Client: I have a minibinder design for a HIT domain-containing protein from Leptospira.

The target: MAHRTLVVSPDCPICSVLRGTKIPGFIHQNSSFIIRHAPEDKKIPGYLYIEPISHREKYSDWDSKEFQDLGETFSFATDWIQKKYSPPKIYTVLIAEKVAHMHFHLVPRYEDIKGPEYIRLALEGLASAPVGIPFPTFE

The 85-residue starting design: GLELLKYAFKNISDLKNDPDYDLLYVEIIKYKDGDDIRYRVYAIARNRKTGEQILIEYYEDPDLDMIYEVIVYFPPGSDVYKYIR

A model of the two together, with the target as the first chain:
């Protein structure tokens, strides 16, 4: 049986969500990461968060297992998005300032809106909802 | 099972012997998971130099075949016992 040490900050809103009995938008987890839907107000189907389960604010805090698990985690998440929504591209961004707990944004791009401008709008919840793609509801 | 207790007590013994820490609390919770007997272990310790407190939880996840040690850091003076109850 393998062992894993996890670190939690009691004042971190992401830590609180990930320790809850029901994680909103939960899709998948492994020993290092949780994959879940971004909030519905982002308005982009297939927009996911990948979050280390431990409270990590910078890459130098990661252990080797987190780095080893990262590839499998991205492979699972991007495959899941592609099968469900078939976007032409999936953008990946890590910016964590208001909430220092690192979280990757996996942002599908569906239409002719592209590049850094689209990402800025998406992260801020200002992107237009794509036409004809069903928006998921969270259980 | 008993593998979790062995792991938890080894780490708690190391903590008890660590001159930088005061071990304040240990709790063992035994429970049934279907036909299996499982354990959850809590420990609370305080850093003698800084007053920072830690809550440590040991549990297993049978679906992942994993034993977890979860460490929660609290500033000095926190009521850490509320997070167990």
């Amino acid at each position: 049986m393998a062992h894993r040490t996890l670190v939690v900050s009691p004042d971190c809103p992401i830590c609180s969500v990930l320790r809850g009995t029901k994680i909103p938008g939960f899709i998948h987890q492994n020993s290092s990461f949780i994959i879940r839907h971004a909030p519905e107000d982002k308005k982009i189907p297939g927009y996911l968060y990948i979050e280390p389960i431990s409270h990590r604010e910078k890459y130098s805090d990661w252990d080797s297992k987190e780095f080893q698990d990262l590839g499998e985690t991205f492979s699972f998440a991007t495959d899941w998005i592609q099968k469900k929504y078939s976007p032409p591209k999936i953008y990946t961004v890590l910016i964590a300032e208001k909430v220092a707990h690192m979280h990757f944004h996996l942002v599908p791009r569906y239409e002719d809106i592209k590049g850094p401008e689209y990402i800025r709008l998406a992260l801020e919840g200002l992107a237009s909802a794509p036409v004809g793609i069903p928006f998921p509801t969270f259980e | 099972g008993l593998e979790l207790l062995k792991y938890a007590f080894k780490n708690i013994s190391d903590l008890k012997n660590d001159p930088d820490y005061d071990l304040l609390y240990v709790e063992i919770i035994k429970y049934k998971d279907g036909d299996d007997i499982r354990y959850r272990v809590y420990a609370i310790a305080r850093n003698r130099k800084t007053g920072e407190q830690i809550l440590i939880e040991y549990y297993e996840d049978p679906d992942l075949d994993m034993i977890y040690e979860v460490i929660v850091y609290f500033p000095p003076g926190s009521d850490v016992y509320k997070y167990i109850r």

How does it sit?

Consultant: Its fourth strand pairs with the target's N-terminal strand, making backbone hydrogen bonds to target Ala2, Arg4, Leu6 and Val8. Binder side chains from Asp65 to Phe74 cover the target from Met1 to Pro10. The structures and binding effects are all predicted, not measured, and may be mistaken. This design is our reference until another ranks higher, and edits always apply to the current reference binder.

Client: What happens with isoleucine 67 to leucine and glutamate 69 to proline?

Consultant: The design ranks far lower. The original residues supply backbone bonds to target Ala2, Arg4 and Leu6, and now no reliable pose emerges. Proline lacks an amide hydrogen and plausibly disrupts the pairing, though the two effects aren't separated.

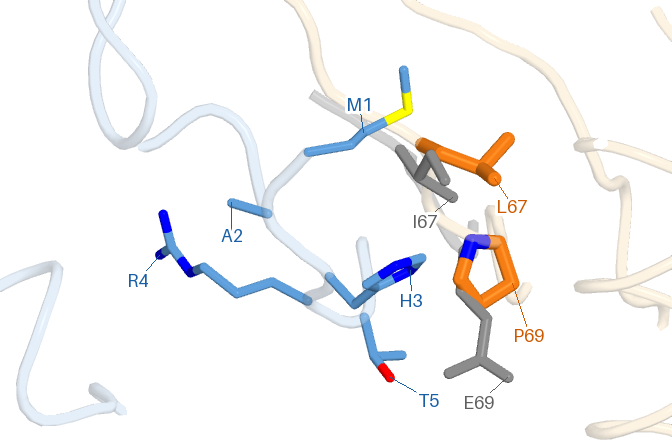
Isoleucine 67 to leucine and glutamate 69 to proline beside target Met1 to Thr5, with old side chains gray, new ones orange and target residues blue. Dashes in these pictures mark polar contacts in a single prediction; some don't hold up in repeat predictions, and the text doesn't count them.

Client: And methionine 66 to aspartate?

Consultant: A much weaker binder is expected. Methionine lies against target Ala2, His3 and Arg4, whereas the aspartate design cannot be placed with confidence. A short, charged group probably substitutes poorly for that flexible, nonpolar chain.

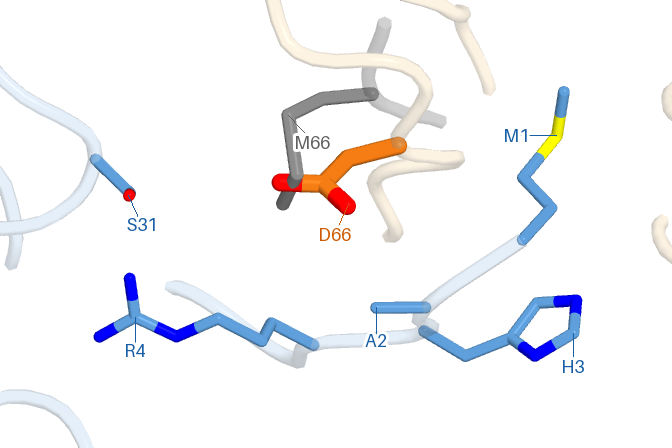
Methionine 66 to aspartate, with target Met1 to Arg4 and Ser31.

Client: How about leucine 64 to lysine with glutamate 69 to valine?

Consultant: It ranks about level, so the reference stays. Lysine loses the loop's glancing contact with target Gln29. Valine keeps the backbone bond to target Leu6 but loses Arg4 and Thr5. The pose changes, making either edit hard to judge.

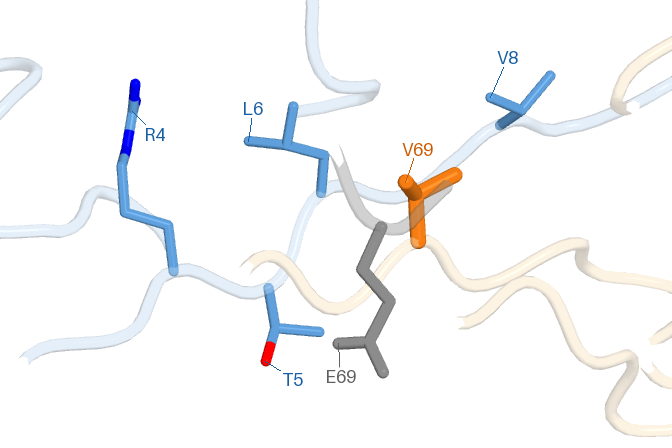
Glutamate 69 to valine, with target Arg4, Thr5, Leu6 and Val8.

Client: Methionine 66 to glutamate, plus isoleucine 67 to histidine?

Consultant: This ranks lower. Both original side chains cover the target's first few residues, and with polar replacements the binding arrangement becomes uncertain. Lost nonpolar packing is a reasonable guess, at either position or both.

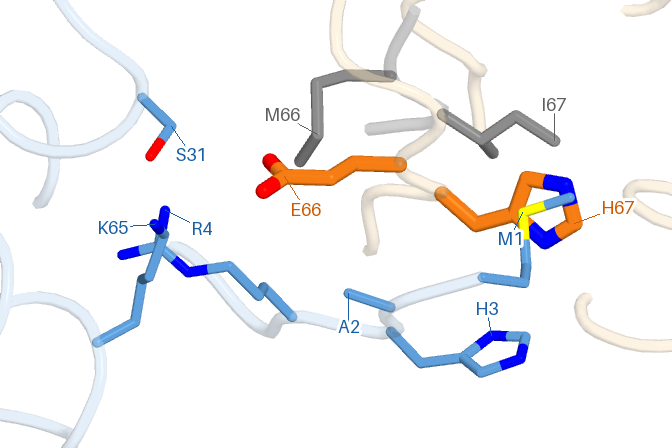
Methionine 66 to glutamate and isoleucine 67 to histidine, with target Met1 to Arg4, Ser31 and Lys65.

Client: What does valine 72 to leucine do?

Consultant: It is expected to make a stronger binder, which becomes the reference. This strand position still touches target Val8 and Pro10, and the longer leucine also reaches Arg19 on a target helix, probably filling the space better. Elsewhere, binder Glu3 and Arg85 gain hydrogen bonds to the backbones of target Met1 and Arg19, respectively, and binder Glu60 meets that Met1.

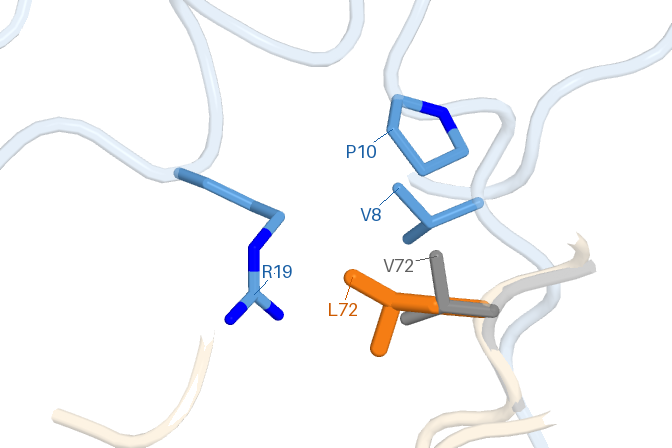
Valine 72 to leucine, with target Val8, Pro10 and Arg19.

Client: What about glutamate 69 to valine by itself?

Consultant: That ranks lower than the new reference. Valine preserves the backbone pairing and still touches target Thr5, but its side chain cannot hydrogen-bond to it, which may explain the drop. Binder Glu60 also leaves target Met1.

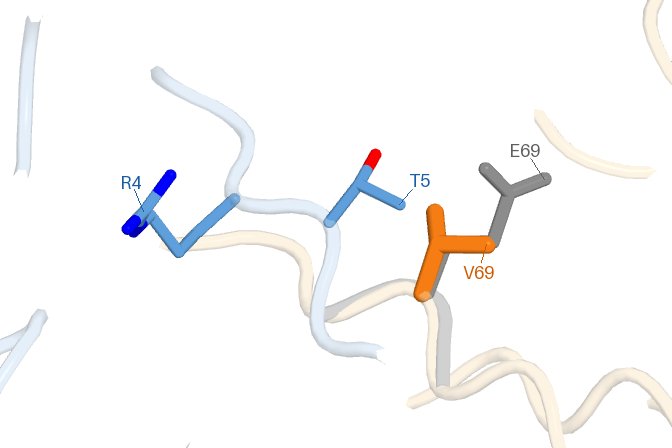
Glutamate 69 to valine, with target Arg4 and Thr5.

Client: And leucine 72 to threonine?

Consultant: The design ranks much lower. Threonine retains target Val8 and Pro10 but misses Arg19, and binder Tyr83 loses its contact with target Pro10. This patch seems to prefer a longer, nonpolar side chain.

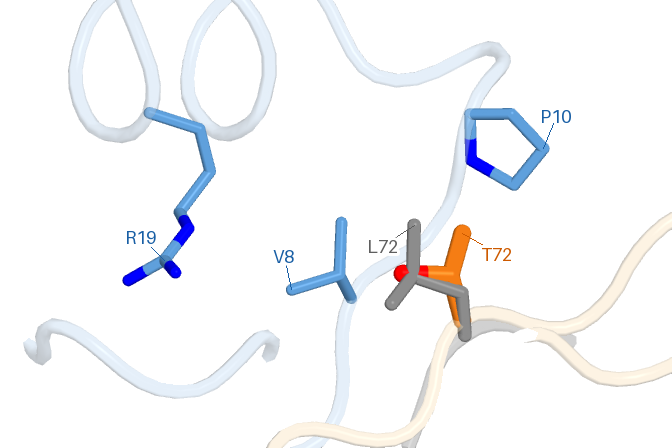
Leucine 72 to threonine, with target Val8, Pro10 and Arg19.

Client: How does tyrosine 68 to phenylalanine fare?

Consultant: Its rank is essentially unchanged, and the edit isn't kept. Either ring rests on target Arg4 and Leu6, so the hydroxyl looks dispensable. Some binder contacts with target Met1 and His3 disappear without evident cost.

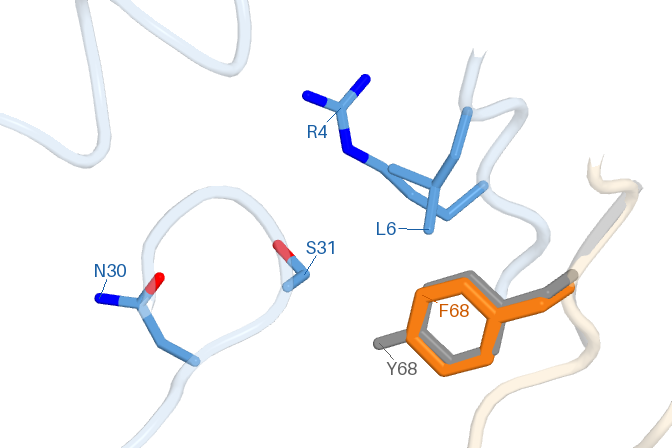
Tyrosine 68 to phenylalanine, with target Arg4, Leu6, Asn30 and Ser31.

Client: Isoleucine 67 to tyrosine, together with leucine 72 to phenylalanine?

Consultant: The prediction is a weaker binder. Tyrosine keeps isoleucine's contacts, but phenylalanine loses target Arg19. Binder Arg85 and Glu3 also lose their hydrogen bonds to the target. A rigid ring may fit poorly at 72, though either edit could contribute.

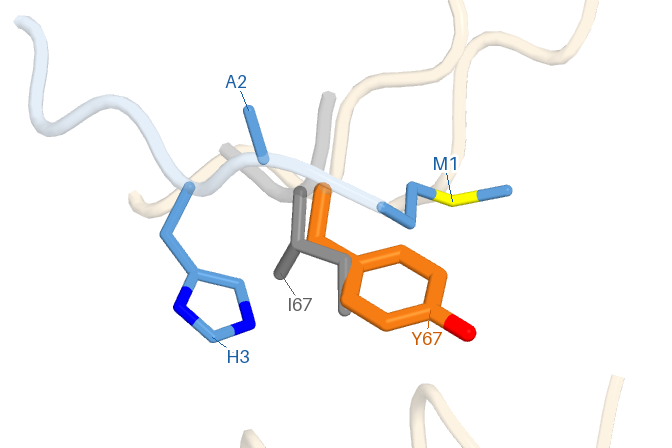
Isoleucine 67 to tyrosine, with target Met1, Ala2 and His3.

Client: What about isoleucine 71 to tyrosine?

Consultant: It ranks about the same, leaving the reference in place. Tyrosine likewise touches target Thr5 and makes backbone bonds with Leu6 and Val8, although binder Glu69 stops packing against that threonine. There appears to be room for a ring, without benefit.

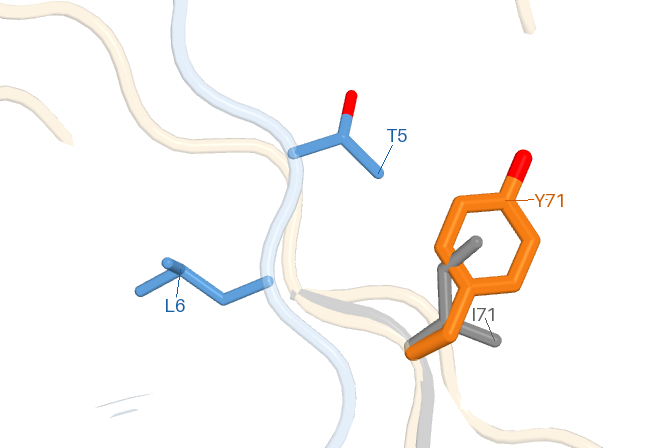
Isoleucine 71 to tyrosine, with target Thr5 and Leu6.

Client: Methionine 66 to tryptophan and isoleucine 71 to methionine?

Consultant: Together they rank far lower. In the reference, binder Met66 touches target Ala2, His3, Arg4 and Ser31; tryptophan keeps only Ala2 and Ser31. Binder Asp65 loses its backbone bond, while position 71 holds its contacts. The bulky indole may unsettle this end of the strand, but its effect isn't isolated.

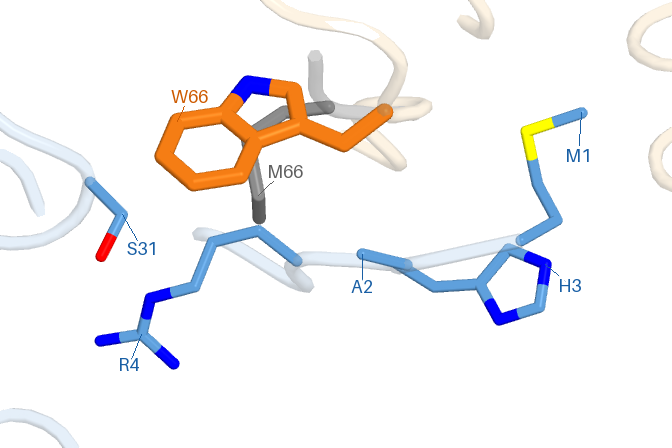
Methionine 66 to tryptophan, with target Met1 to Arg4 and Ser31.

Client: And methionine 66 to leucine with leucine 72 to threonine?

Consultant: This is expected to be a weaker binder. Position 66 gives up target His3 and Arg4, and position 72 gives up Arg19. The drop is smaller than with threonine alone, possibly because binder Val70 now touches target Arg19.

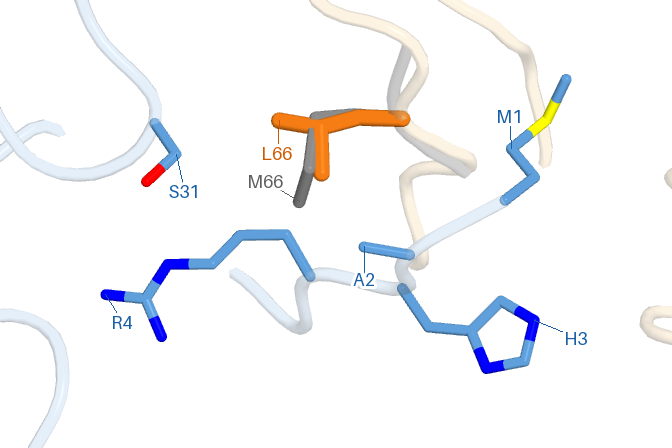
Methionine 66 to leucine, with target Met1 to Arg4 and Ser31.

Client: How about isoleucine 67 to tyrosine with valine 70 to phenylalanine?

Consultant: It ranks far below the reference. Both positions keep their target partners, Met1 to Arg4 for 67 and Leu6 and Val8 for 70. However, binder Tyr73 loses its backbone bond to target Val8, and binder Glu3 its bond to target Met1. The added bulk may strain the pairing.

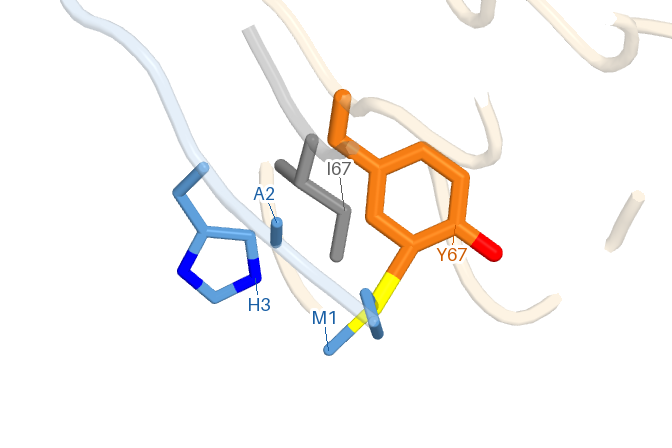
Isoleucine 67 to tyrosine, with target Met1, Ala2 and His3.

Client: What comes of tyrosine 83 to arginine and arginine 85 to lysine?

Consultant: A much weaker binder is predicted. In the reference's C-terminal loop, Tyr83 leans on target Pro10 and Arg85 bonds to the backbone of target Arg19. The edited design has no dependable pose, suggesting that this loop helps seat the binder.

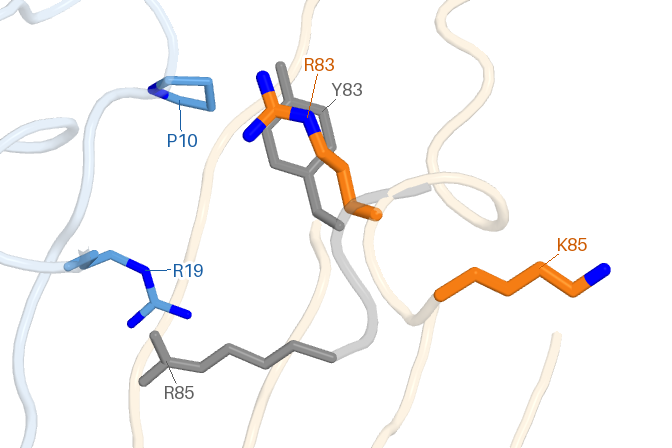
Tyrosine 83 to arginine and arginine 85 to lysine, with target Pro10 and Arg19.

Client: Glutamate 60 to asparagine, plus tyrosine 83 to tryptophan?

Consultant: That design ranks lower. Tryptophan keeps target Pro10 and adds Arg19, but asparagine, on the third strand, loses target Met1. Binder Glu3 and Asp65 also lose their bonds to the target's first residues. Losses at that end may outweigh the added packing.

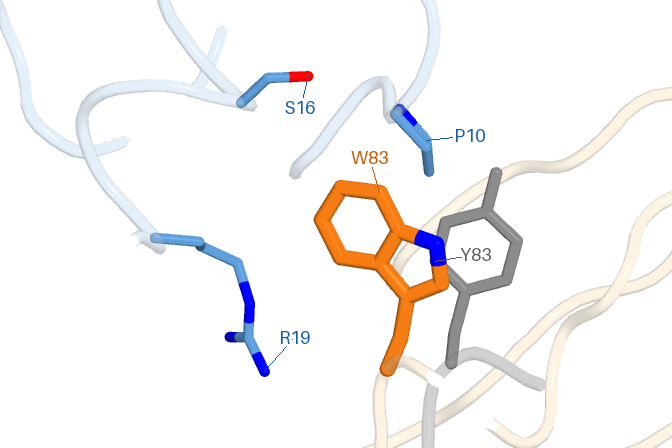
Tyrosine 83 to tryptophan, with target Pro10, Ser16 and Arg19.

Client: And leucine 72 to tyrosine?

Consultant: Expect a weaker binder. The ring touches target Val8 and Pro10 but not Arg19, and binder Tyr83 and Arg85 lose their contacts. Binder Tyr59 and Val70 pick up target Arg19, apparently without compensating. Shape seems to matter here as well as size.

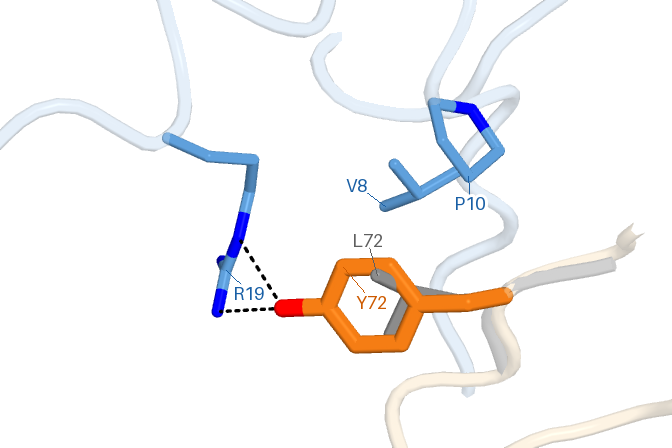
Leucine 72 to tyrosine, with target Val8, Pro10 and Arg19.

Client: What does isoleucine 67 to threonine do?

Consultant: It ranks roughly level and isn't carried forward. Threonine keeps the packing on target Met1 and His3 and the backbone bonds to Ala2 and Arg4, though binder Glu3 loses its hydrogen bond. Both residues branch at the beta carbon, which generally suits strands.

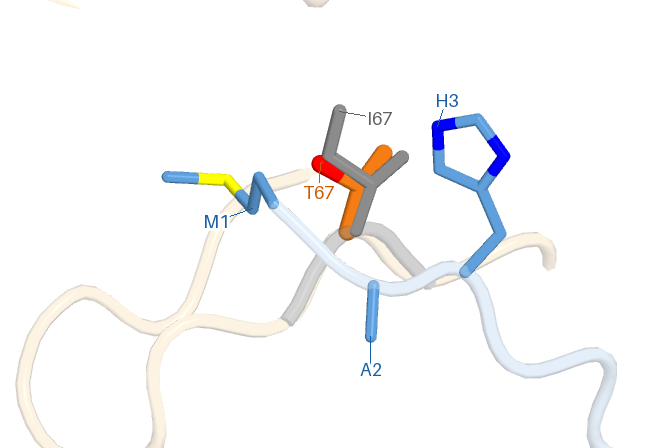
Isoleucine 67 to threonine, with target Met1, Ala2 and His3.

Client: Aspartate 65 to tyrosine with tyrosine 83 to glutamate?

Consultant: The pair ranks lower. Position 65 keeps its backbone bond to target Ala2 but leaves Met1, and glutamate offers no lasting replacement for the ring on target Pro10. A salt bridge between binder Glu57 and target Arg19 also goes. Both ends lose contacts, so either edit could be responsible.

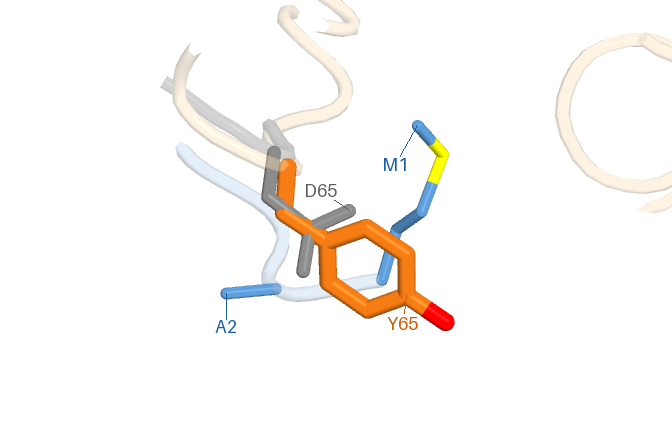
Aspartate 65 to tyrosine, with target Met1 and Ala2 and the old binder laid onto the new pose.

Client: How about tyrosine 68 to phenylalanine with glutamate 69 to arginine?

Consultant: This ranks higher and becomes the reference. Phenylalanine still covers target Arg4 and Leu6. Arginine, like glutamate, makes backbone bonds to both, and touches and hydrogen-bonds to target Thr5. Since phenylalanine alone changes little, the gain probably comes from arginine or the combination. The contacts don't explain it: none is added, and some with target Met1, Ala2 and His3 are lost.

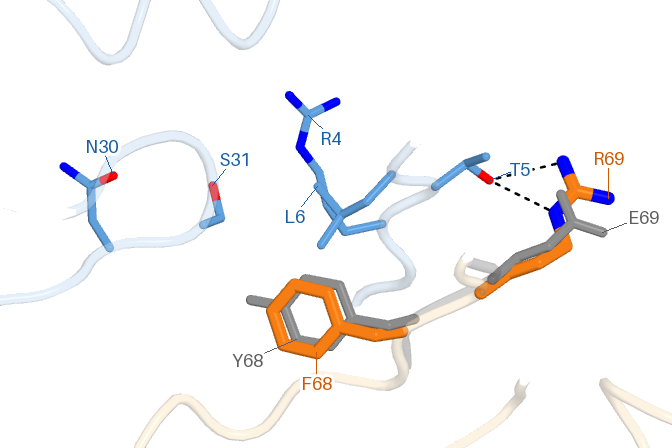
Tyrosine 68 to phenylalanine and glutamate 69 to arginine, with target Arg4 to Leu6, Asn30 and Ser31.

Client: Which design is best overall?

Consultant: That one, carrying valine 72 to leucine, tyrosine 68 to phenylalanine and glutamate 69 to arginine. It ranks far higher than the start, and its interface is confidently predicted.

Its sequence: GLELLKYAFKNISDLKNDPDYDLLYVEIIKYKDGDDIRYRVYAIARNRKTGEQILIEYYEDPDLDMIFRVILYFPPGSDVYKYIR

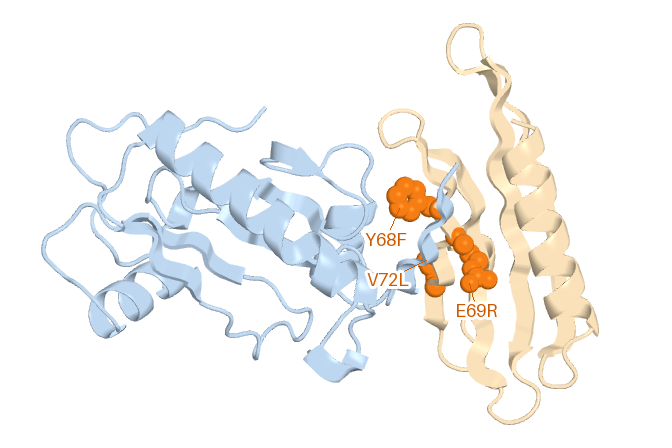
The whole final complex, with the target pale blue, the binder pale orange and side chains that differ from the start as orange spheres.

Client: So what does this target want from a binder?

Consultant: The predictions favor a strand paired with the target's N-terminal strand through the backbones of binder positions 67, 69, 71 and 73. Some side chains can vary: 67 accepts isoleucine or threonine, 68 tyrosine or phenylalanine, and 71 isoleucine or tyrosine.

Other positions look choosier. The predictions prefer flexible methionine at 66, against target Ala2, Arg4 and Ser31. At 69 they favor a long polar side chain that hydrogen-bonds to target Thr5, with arginine alongside binder Phe68 ranking best. At 72 they favor leucine, spanning target Val8, Pro10 and Arg19, with binder Tyr83, Arg85 and Glu57 supporting that patch.

They argue against aspartate at 66, valine alone at 69, and smaller or aromatic residues at 72. Proline in the strand, bulky rings at 66, 67 or 70, and replacing binder Tyr83 also look unfavorable, though that evidence comes only from paired edits.